# Changing a minibinder against a CheW-like protein

The target, a CheW-like domain-containing protein from unclassified Elusimicrobiota (possibly one domain of it): MTEKVSDAGILKKRAETMAAAAEERPAAGKKEEFLEFRLAGESYAVELALVREVCSGREITRIPGAPRFMAGVANIRGQILPVADLGLFFGIGAEPAGPREIVILRARAPEGTGTAGEIRELCVLADAVCGVRRVSAAEIQPPPPGFSGIHAKYLGGLTRQGLIIFLADRFLEADHAAAAELNGRDQ

The starting binder, 67 residues long: MDEEIIRRFIERLRRPSRAFKHFLSIIKEFAGDEDEYDIEEAKKFFKKMIKEFEKEQKKLEKELRKQ

Modelled complex:
């Protein structure tokens, strides 16, 4: 007994297949590009859209009195930027060995803050930059319950392959709020 | 003297001060009880850095005005 397939059914399936193909590229798995980097033997990732550039071989001027997770300031072609040591910030790294790379993060302040529309840039140190990865939100699992590092709220989870997601947008948002309090005095 | 060049020069003088405030805001937002730090020591050092940048920028301003 052969099953009948109507002409309307064939056209409907064909339209659905073409619509899925046309939308599949922009919404296929909702993969976004991330910059993969290393901290203390672990792989981390940050949304590529938040990365301005990666620099090697830049001198970092240590600021006396700053906490250890603040590596200092760097002069990037005349622009002075603060540099945070992410390994120390997350409480996972020992003293760095050898030269490290600077990842410059950039974002606009979100709407509803006192600094809406302001662009904030800061540097973070990575042990190495490994390249760009495509990751879907569905691949990201919540951090395990025993993950208790300081500032763990800026880690958005991990993939099964051990890629840990750094929520740089939340980190930069907190930085914008703190800056707004200081700038309010200077107007 | 070209007013646009002078304006950009003045704006560059403010970048170390903005970086200094930014650096302090990161400390205030993120440093916890386990972190050892001394805000006043950091401020003193930044004030020295800003003065050195200002001296260098004044030299550049002088050179630009000769053009």
């Amino acid at each position: 007994m052969t099953e009948k397939v109507s002409d309307a059914g064939i056209l409907k399936k064909r339209a659905e297949t073409m619509a899925a193909a046309a939308e599949e590229r922009p919404a296929a798995g909702k993969k976004e590009e991330f910059l993969e980097f290393r901290l203390a033997g672990e792989s981390y990732a940050v949304e590529l859209a938040l990365v301005r550039e990666v620099c090697s071989g830049r001198e970092i001027t240590r600021i006396p009195g700053a906490p250890r997770f603040m590596a200092g300031v760097a002069n990037i072609r005349g622009q002075i930027l603060p540099v945070a040591d992410l390994g120390l910030f997350f409480g996972i790294g020992a003293e760095p060995a050898g030269p490290r790379e600077i990842v410059i993060l950039r974002a606009r302040a979100p709407e509803g803050t006192g600094t809406a529309g302001e662009i904030r840039e800061l540097c973070v140190l990575a042990d190495a930059v490994c390249g760009v990865r495509r990751v879907s939100a569905a691949e990201i699992q919540p951090p395990p319950p025993g993950f208790s590092g300081i500032h763990a709220k800026y880690l958005g989870g991990l993939t099964r392959q051990g890629l840990i997601i750094f929520l740089a947008d939340r980190f930069l948002e907190a930085d914008h709020a703190a800056a707004a309090e200081l700038n309010g005095r200077d107007q | 003297m070209d007013e646009e060049i002078i304006r950009r020069f003045i704006e560059r003088l403010r970048r170390p001060s903005r970086a200094f405030k930014h650096f302090l805001s990161i400390i205030k937002e993120f440093a916890g009880d386990e972190d050892e730090y001394d805000i006043e020591e950091a401020k003193k050092f930044f004030k020295k850095m800003i003065k050195e940048f200002e001296k260098e920028q004044k030299k550049l301003e002088k050179e630009l005005r000769k053009q």

The site was largely nonpolar. It ran from the target's I63–M70 loop, across strands carrying V73, I80 and P82, to its H151, Y154 and F171. The binder met it with two helices and their connecting loop.

Every structure and outcome here was computed, and none was measured in a laboratory. Each mutant changed the binder and was compared with the running best, initially the starting design.

## D35L and D38Y

This mutant came out far behind in the prediction, with no reliable placement on the target. Both changes lay in the binder's loop, where D35 had rested on target P67 and F69, and D38 had made a backbone hydrogen bond with target G65. Removing the aspartates may have disturbed the loop's shape.

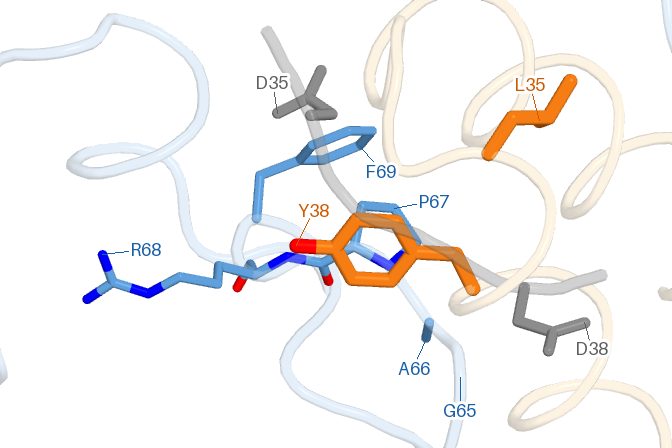
D35L and D38Y laid onto the earlier pose near target G65–F69, with old side chains gray, new ones orange and target residues blue. These views use one predicted model apiece and draw its polar contacts as dashes; the text follows the consensus of the predictions, so the two can differ.

## I27W

I27W was predicted to weaken binding sharply. The isoleucine, on the first helix, had packed against target A66 and P67. Tryptophan left the binder's position uncertain, perhaps because its rings crowded that loop.

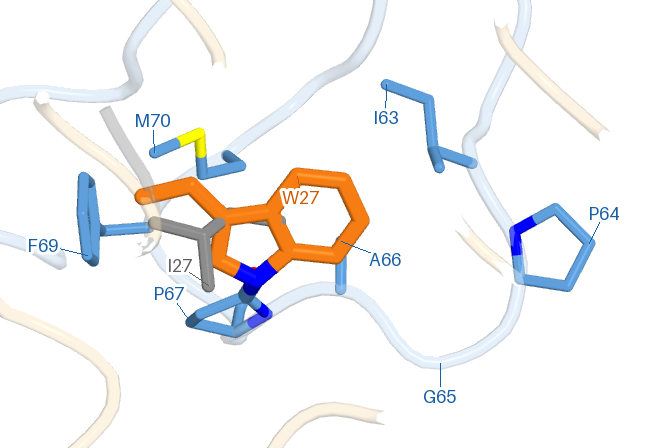
I27W beside target A66, P67, F69 and M70.

## E29D and E34K

The pair fell far behind, and no convincing complex was predicted. Binder E29 had touched target A174, while E34, in the loop, only grazed target I150. One change shortened a side chain and the other reversed a charge, but such light contacts did not explain the loss.

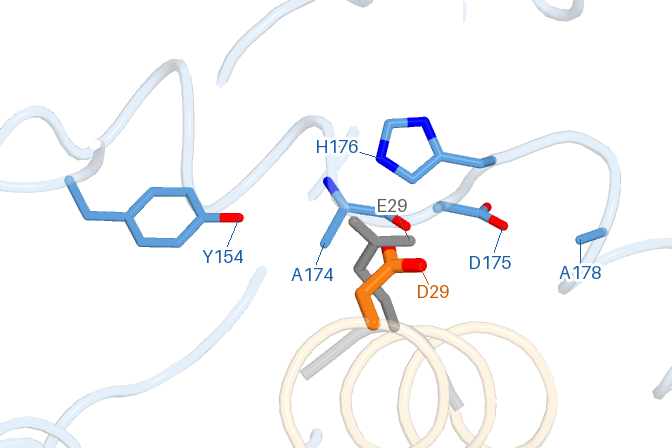
E29D near target Y154, A174 and D175.

## F46W

Predicted binding weakened with F46W. On the second helix, tryptophan kept phenylalanine's contacts with target I63 and V73 and reached I80 too. However, binder I27 lost target A66, suggesting that extra bulk here disturbed packing nearby.

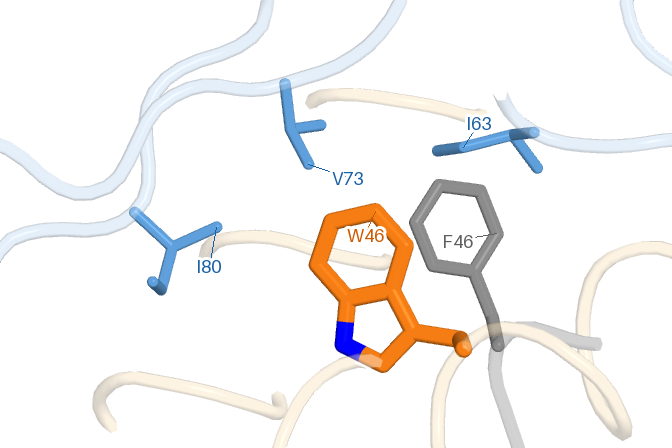
F46W with target I63, V73 and I80.

## R15Q and I27S

Together these were predicted to weaken binding greatly, and the binder found no dependable position. Its R15 had lacked a steady target contact, whereas I27 had covered target A66 and P67. A small, polar serine plausibly left that patch poorly packed, though it was not tested alone.

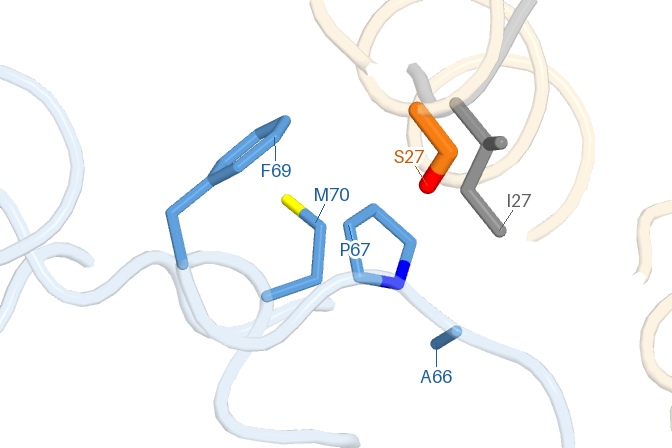
I27S near target A66, P67 and F69.

## A19Y and F30S

The prediction put this mutant far behind, without a trustworthy arrangement. Binder A19 had touched target I80, and F30 had nestled among target F69, F89, H151, Y154, F171 and A174. Crowding by tyrosine or a gap left by serine could have been responsible.

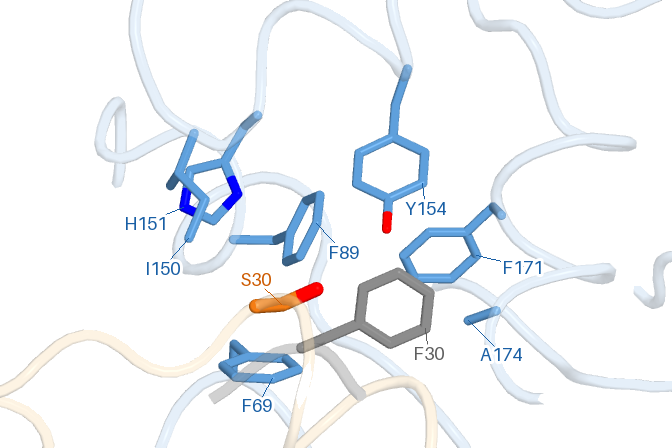
F30S among target F69, F89, H151, Y154 and F171.

## I27Y and M49W

This combination also came out far behind, its predicted placement unresolved. Tyrosine replaced the isoleucine against target A66 and P67, and tryptophan replaced a second-helix methionine that just brushed target I63 and V73. Either aromatic might have been too large.

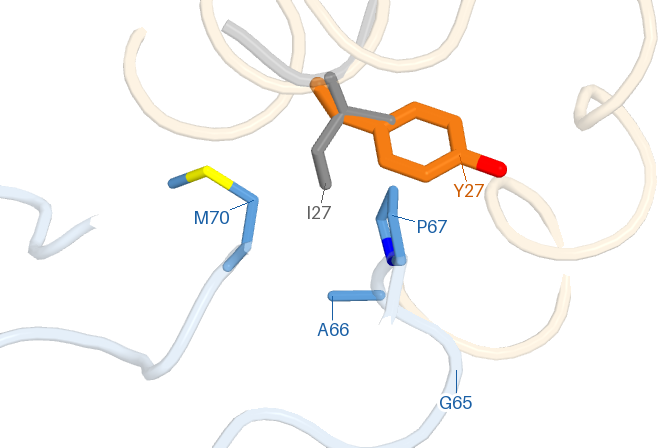
I27Y beside target G65, A66, P67 and M70.

## E29R and A42T

These changes were predicted to strengthen binding, and both entered the running best. Binder R29 touched target A174, as the glutamate had. On the second helix, A42 had made a backbone hydrogen bond with target P64; threonine packed on target I63 and hydrogen-bonded to the backbone of P64, G65 and A66. A hydroxyl suits exposed loop backbone, but the gain belonged to the pair.

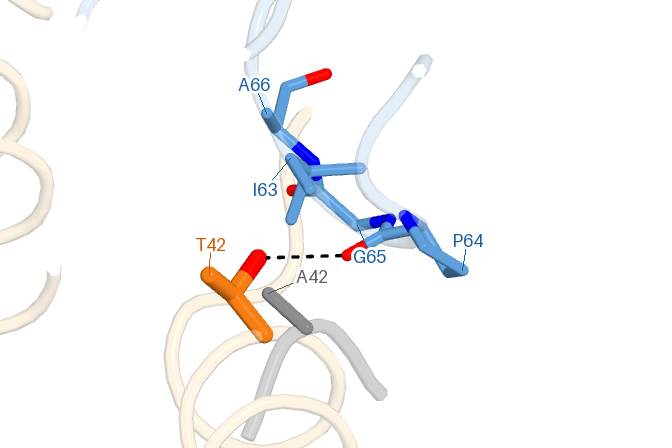
A42T against target I63–A66.

## I5M and F46Y

A large drop in predicted binding followed, with no credible docking. Binder I5, early in the first helix, had scarcely reached target E59, while F46 had packed on target I63. Tyrosine may have pushed a hydroxyl into nonpolar surroundings, although I5M could also have contributed.

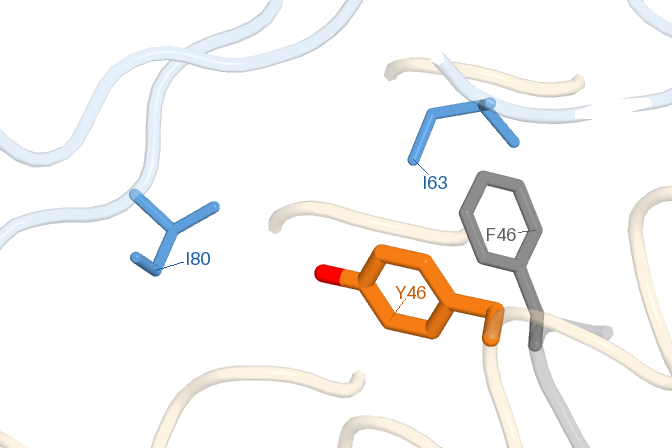
F46Y near target I63 and I80.

## F45W

F45W came out behind in the prediction. This second-helix position touched target I63 and P64 with either ring, so the added size brought no new partner. Binder H22 also lost target D175, though the contacts offered no clear cause.

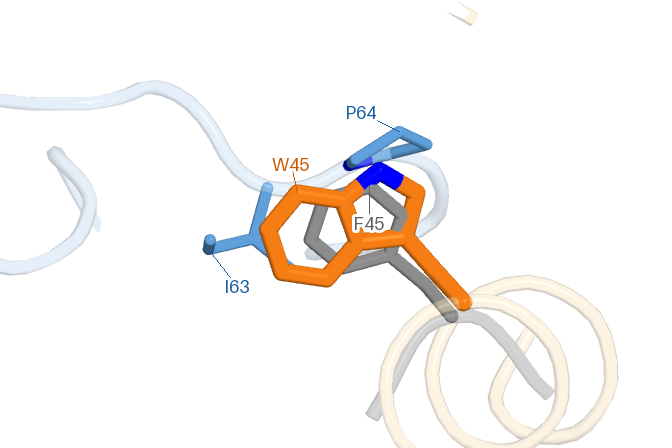
F45W beside target I63 and P64.

## R12Y and A31I

Predicted binding suffered heavily here. Binder Y12 packed on target G78, which the arginine had only skimmed, and loop residue 31 exchanged target F69 for P67. Binder H22, S25 and I27 lost target D175, A178 and A66, respectively, suggesting a less snug first helix.

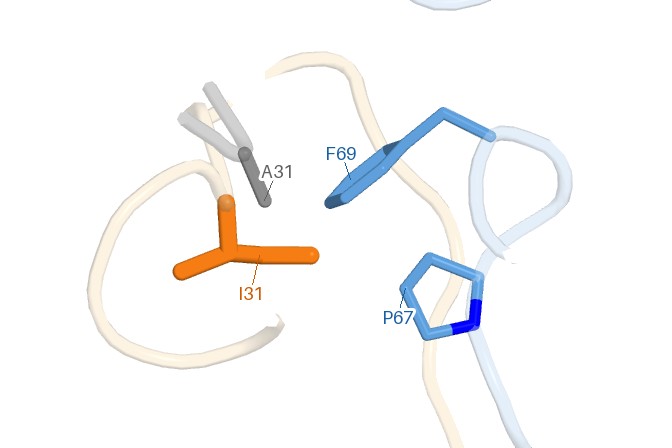
A31I with target P67 and F69.

## H22L and F30E

This mutant came out ahead in the prediction, and both changes were carried forward. Binder L22 kept histidine's contact with target P82 and traded D175 for the nonpolar L172. Binder E30 gave up target F171 and A174, but still packed on F69, F89 and Y154 and hydrogen-bonded to H151 and Y154. Glutamate, unlike serine, may have been long enough to serve both the pocket and its polar rim. Neither change was isolated.

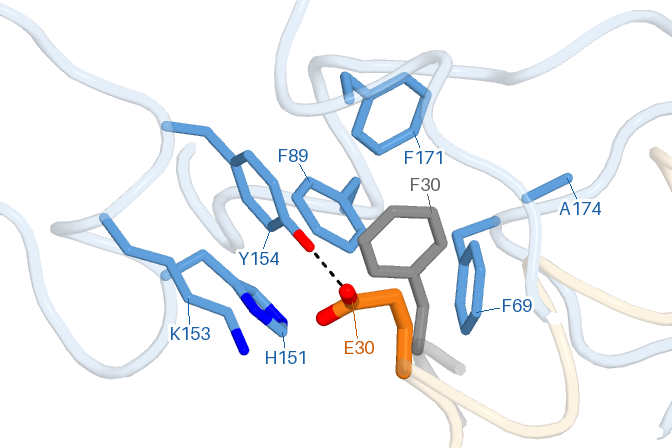
F30E among target F69, F89, H151, K153 and Y154.

## P16S

P16S was predicted to strengthen binding and joined the running best. In the first helix, proline had packed on target I80; serine hydrogen-bonded to its backbone. Binder R12 also gained target Q79, although R15 came near the like charges of target R52 and R106. The new hydrogen bond, and perhaps a more relaxed helix, could explain the gain.

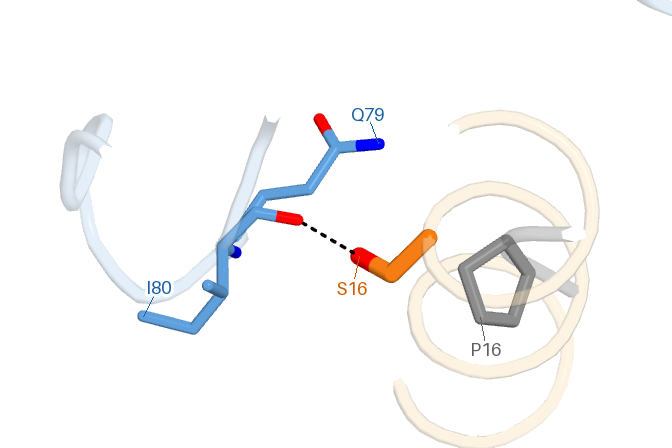
P16S near target Q79 and I80, with the old binder laid onto the new pose.

## I27L

Even this modest change was predicted to weaken binding. Leucine touched target P67 and F69, as isoleucine now did, but binder D35 lost both residues and its backbone hydrogen bond with target R68. Isoleucine's branching apparently supported the neighboring loop better.

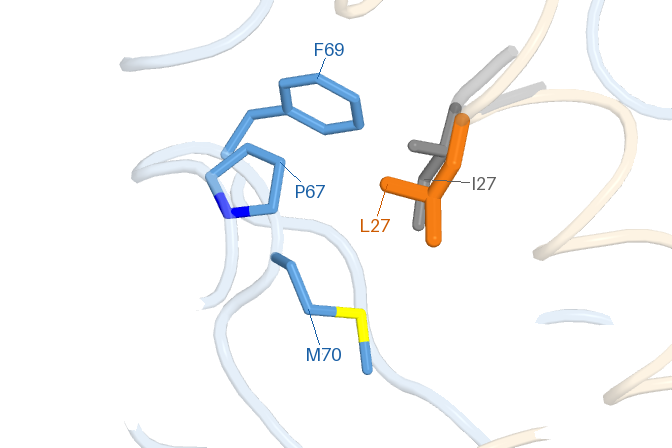
I27L beside target P67, F69 and M70.

## R15M and E30L

The prediction placed this pair behind, and the binder shifted. M15 touched target Q79 and escaped the nearby arginines, but forfeited a salt bridge with target E121. L30 packed among the target's aromatics without glutamate's hydrogen bonds to H151 and Y154 or its salt bridge with K153. Binder S16 lost its hydrogen bond too. The added nonpolar packing seemingly did not repay these losses.

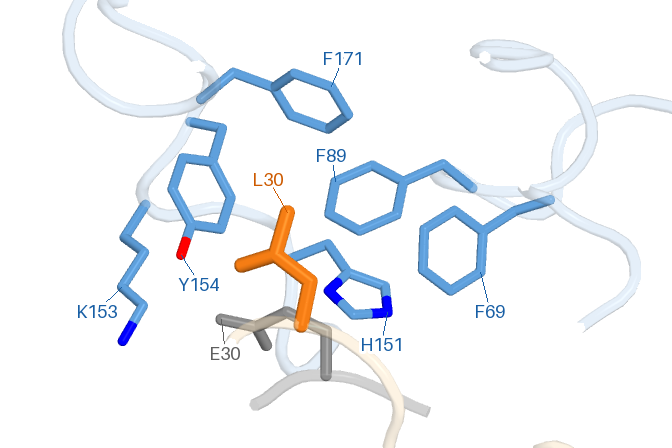
E30L among target F69, F89, H151, K153, Y154 and F171.

## I27W and E41Q

This mutant finished far behind in the prediction. Binder W27 kept target P67 and F69, while Q41, on the second helix, lost glutamate's faint contact with target P64 and G65. Elsewhere, binder F23 lost target V83, and E30 lost its hydrogen bond to target H151. Tryptophan was the likelier cause, given its earlier result alone.

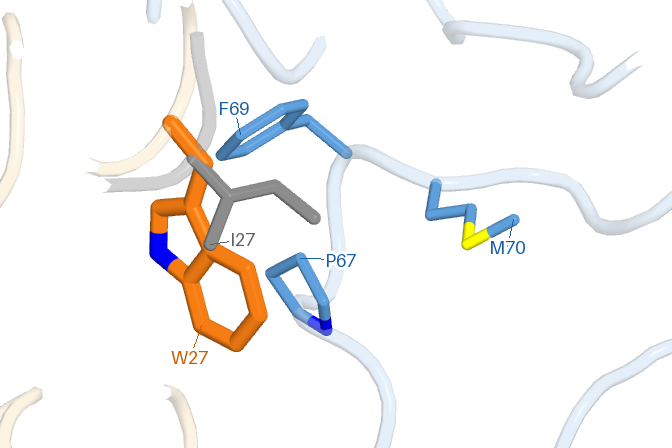
I27W against target P67, F69 and M70.

## The resulting design

The overall best carried P16S, H22L, E29R, F30E and A42T: MDEEIIRRFIERLRRSSRAFKLFLSIIKREAGDEDEYDIEETKKFFKKMIKEFEKEQKKLEKELRKQ

It came out far ahead of the start, with a confidently predicted interface.

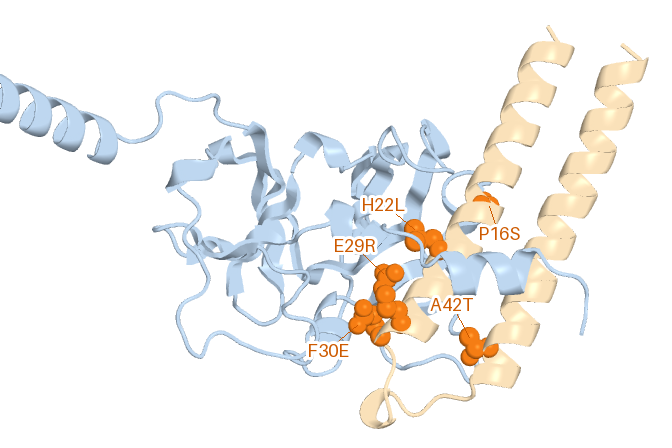
The final complex, with the target pale blue, the binder pale orange and changed side chains as orange spheres.

## What the predictions favored

The predictions favored a nonpolar center on the binder's first helix. F20 covered target V73 and I80–P82, F23 lay against target F69, M70 and P82–A84, and L22 met target L122 and L172. Position 27 did best as isoleucine against target P67 and F69, with every replacement mutant falling behind.

Around that center, they favored polar side chains with specific partners. Serine at 16 and threonine at 42 bonded to target backbone at I80 and G65. Glutamate at 30 engaged target H151, K153 and Y154, and arginine at 29 bonded to target Y154 and the E173 backbone. Of these, only S16 was tested alone.

The predictions argued against tryptophan at binder positions 27, 45 and 46, and against disturbing the loop where D35 and D38 paired with the target's backbone. This site appeared to reward close fit and well-placed hydrogen bonds more than added bulk.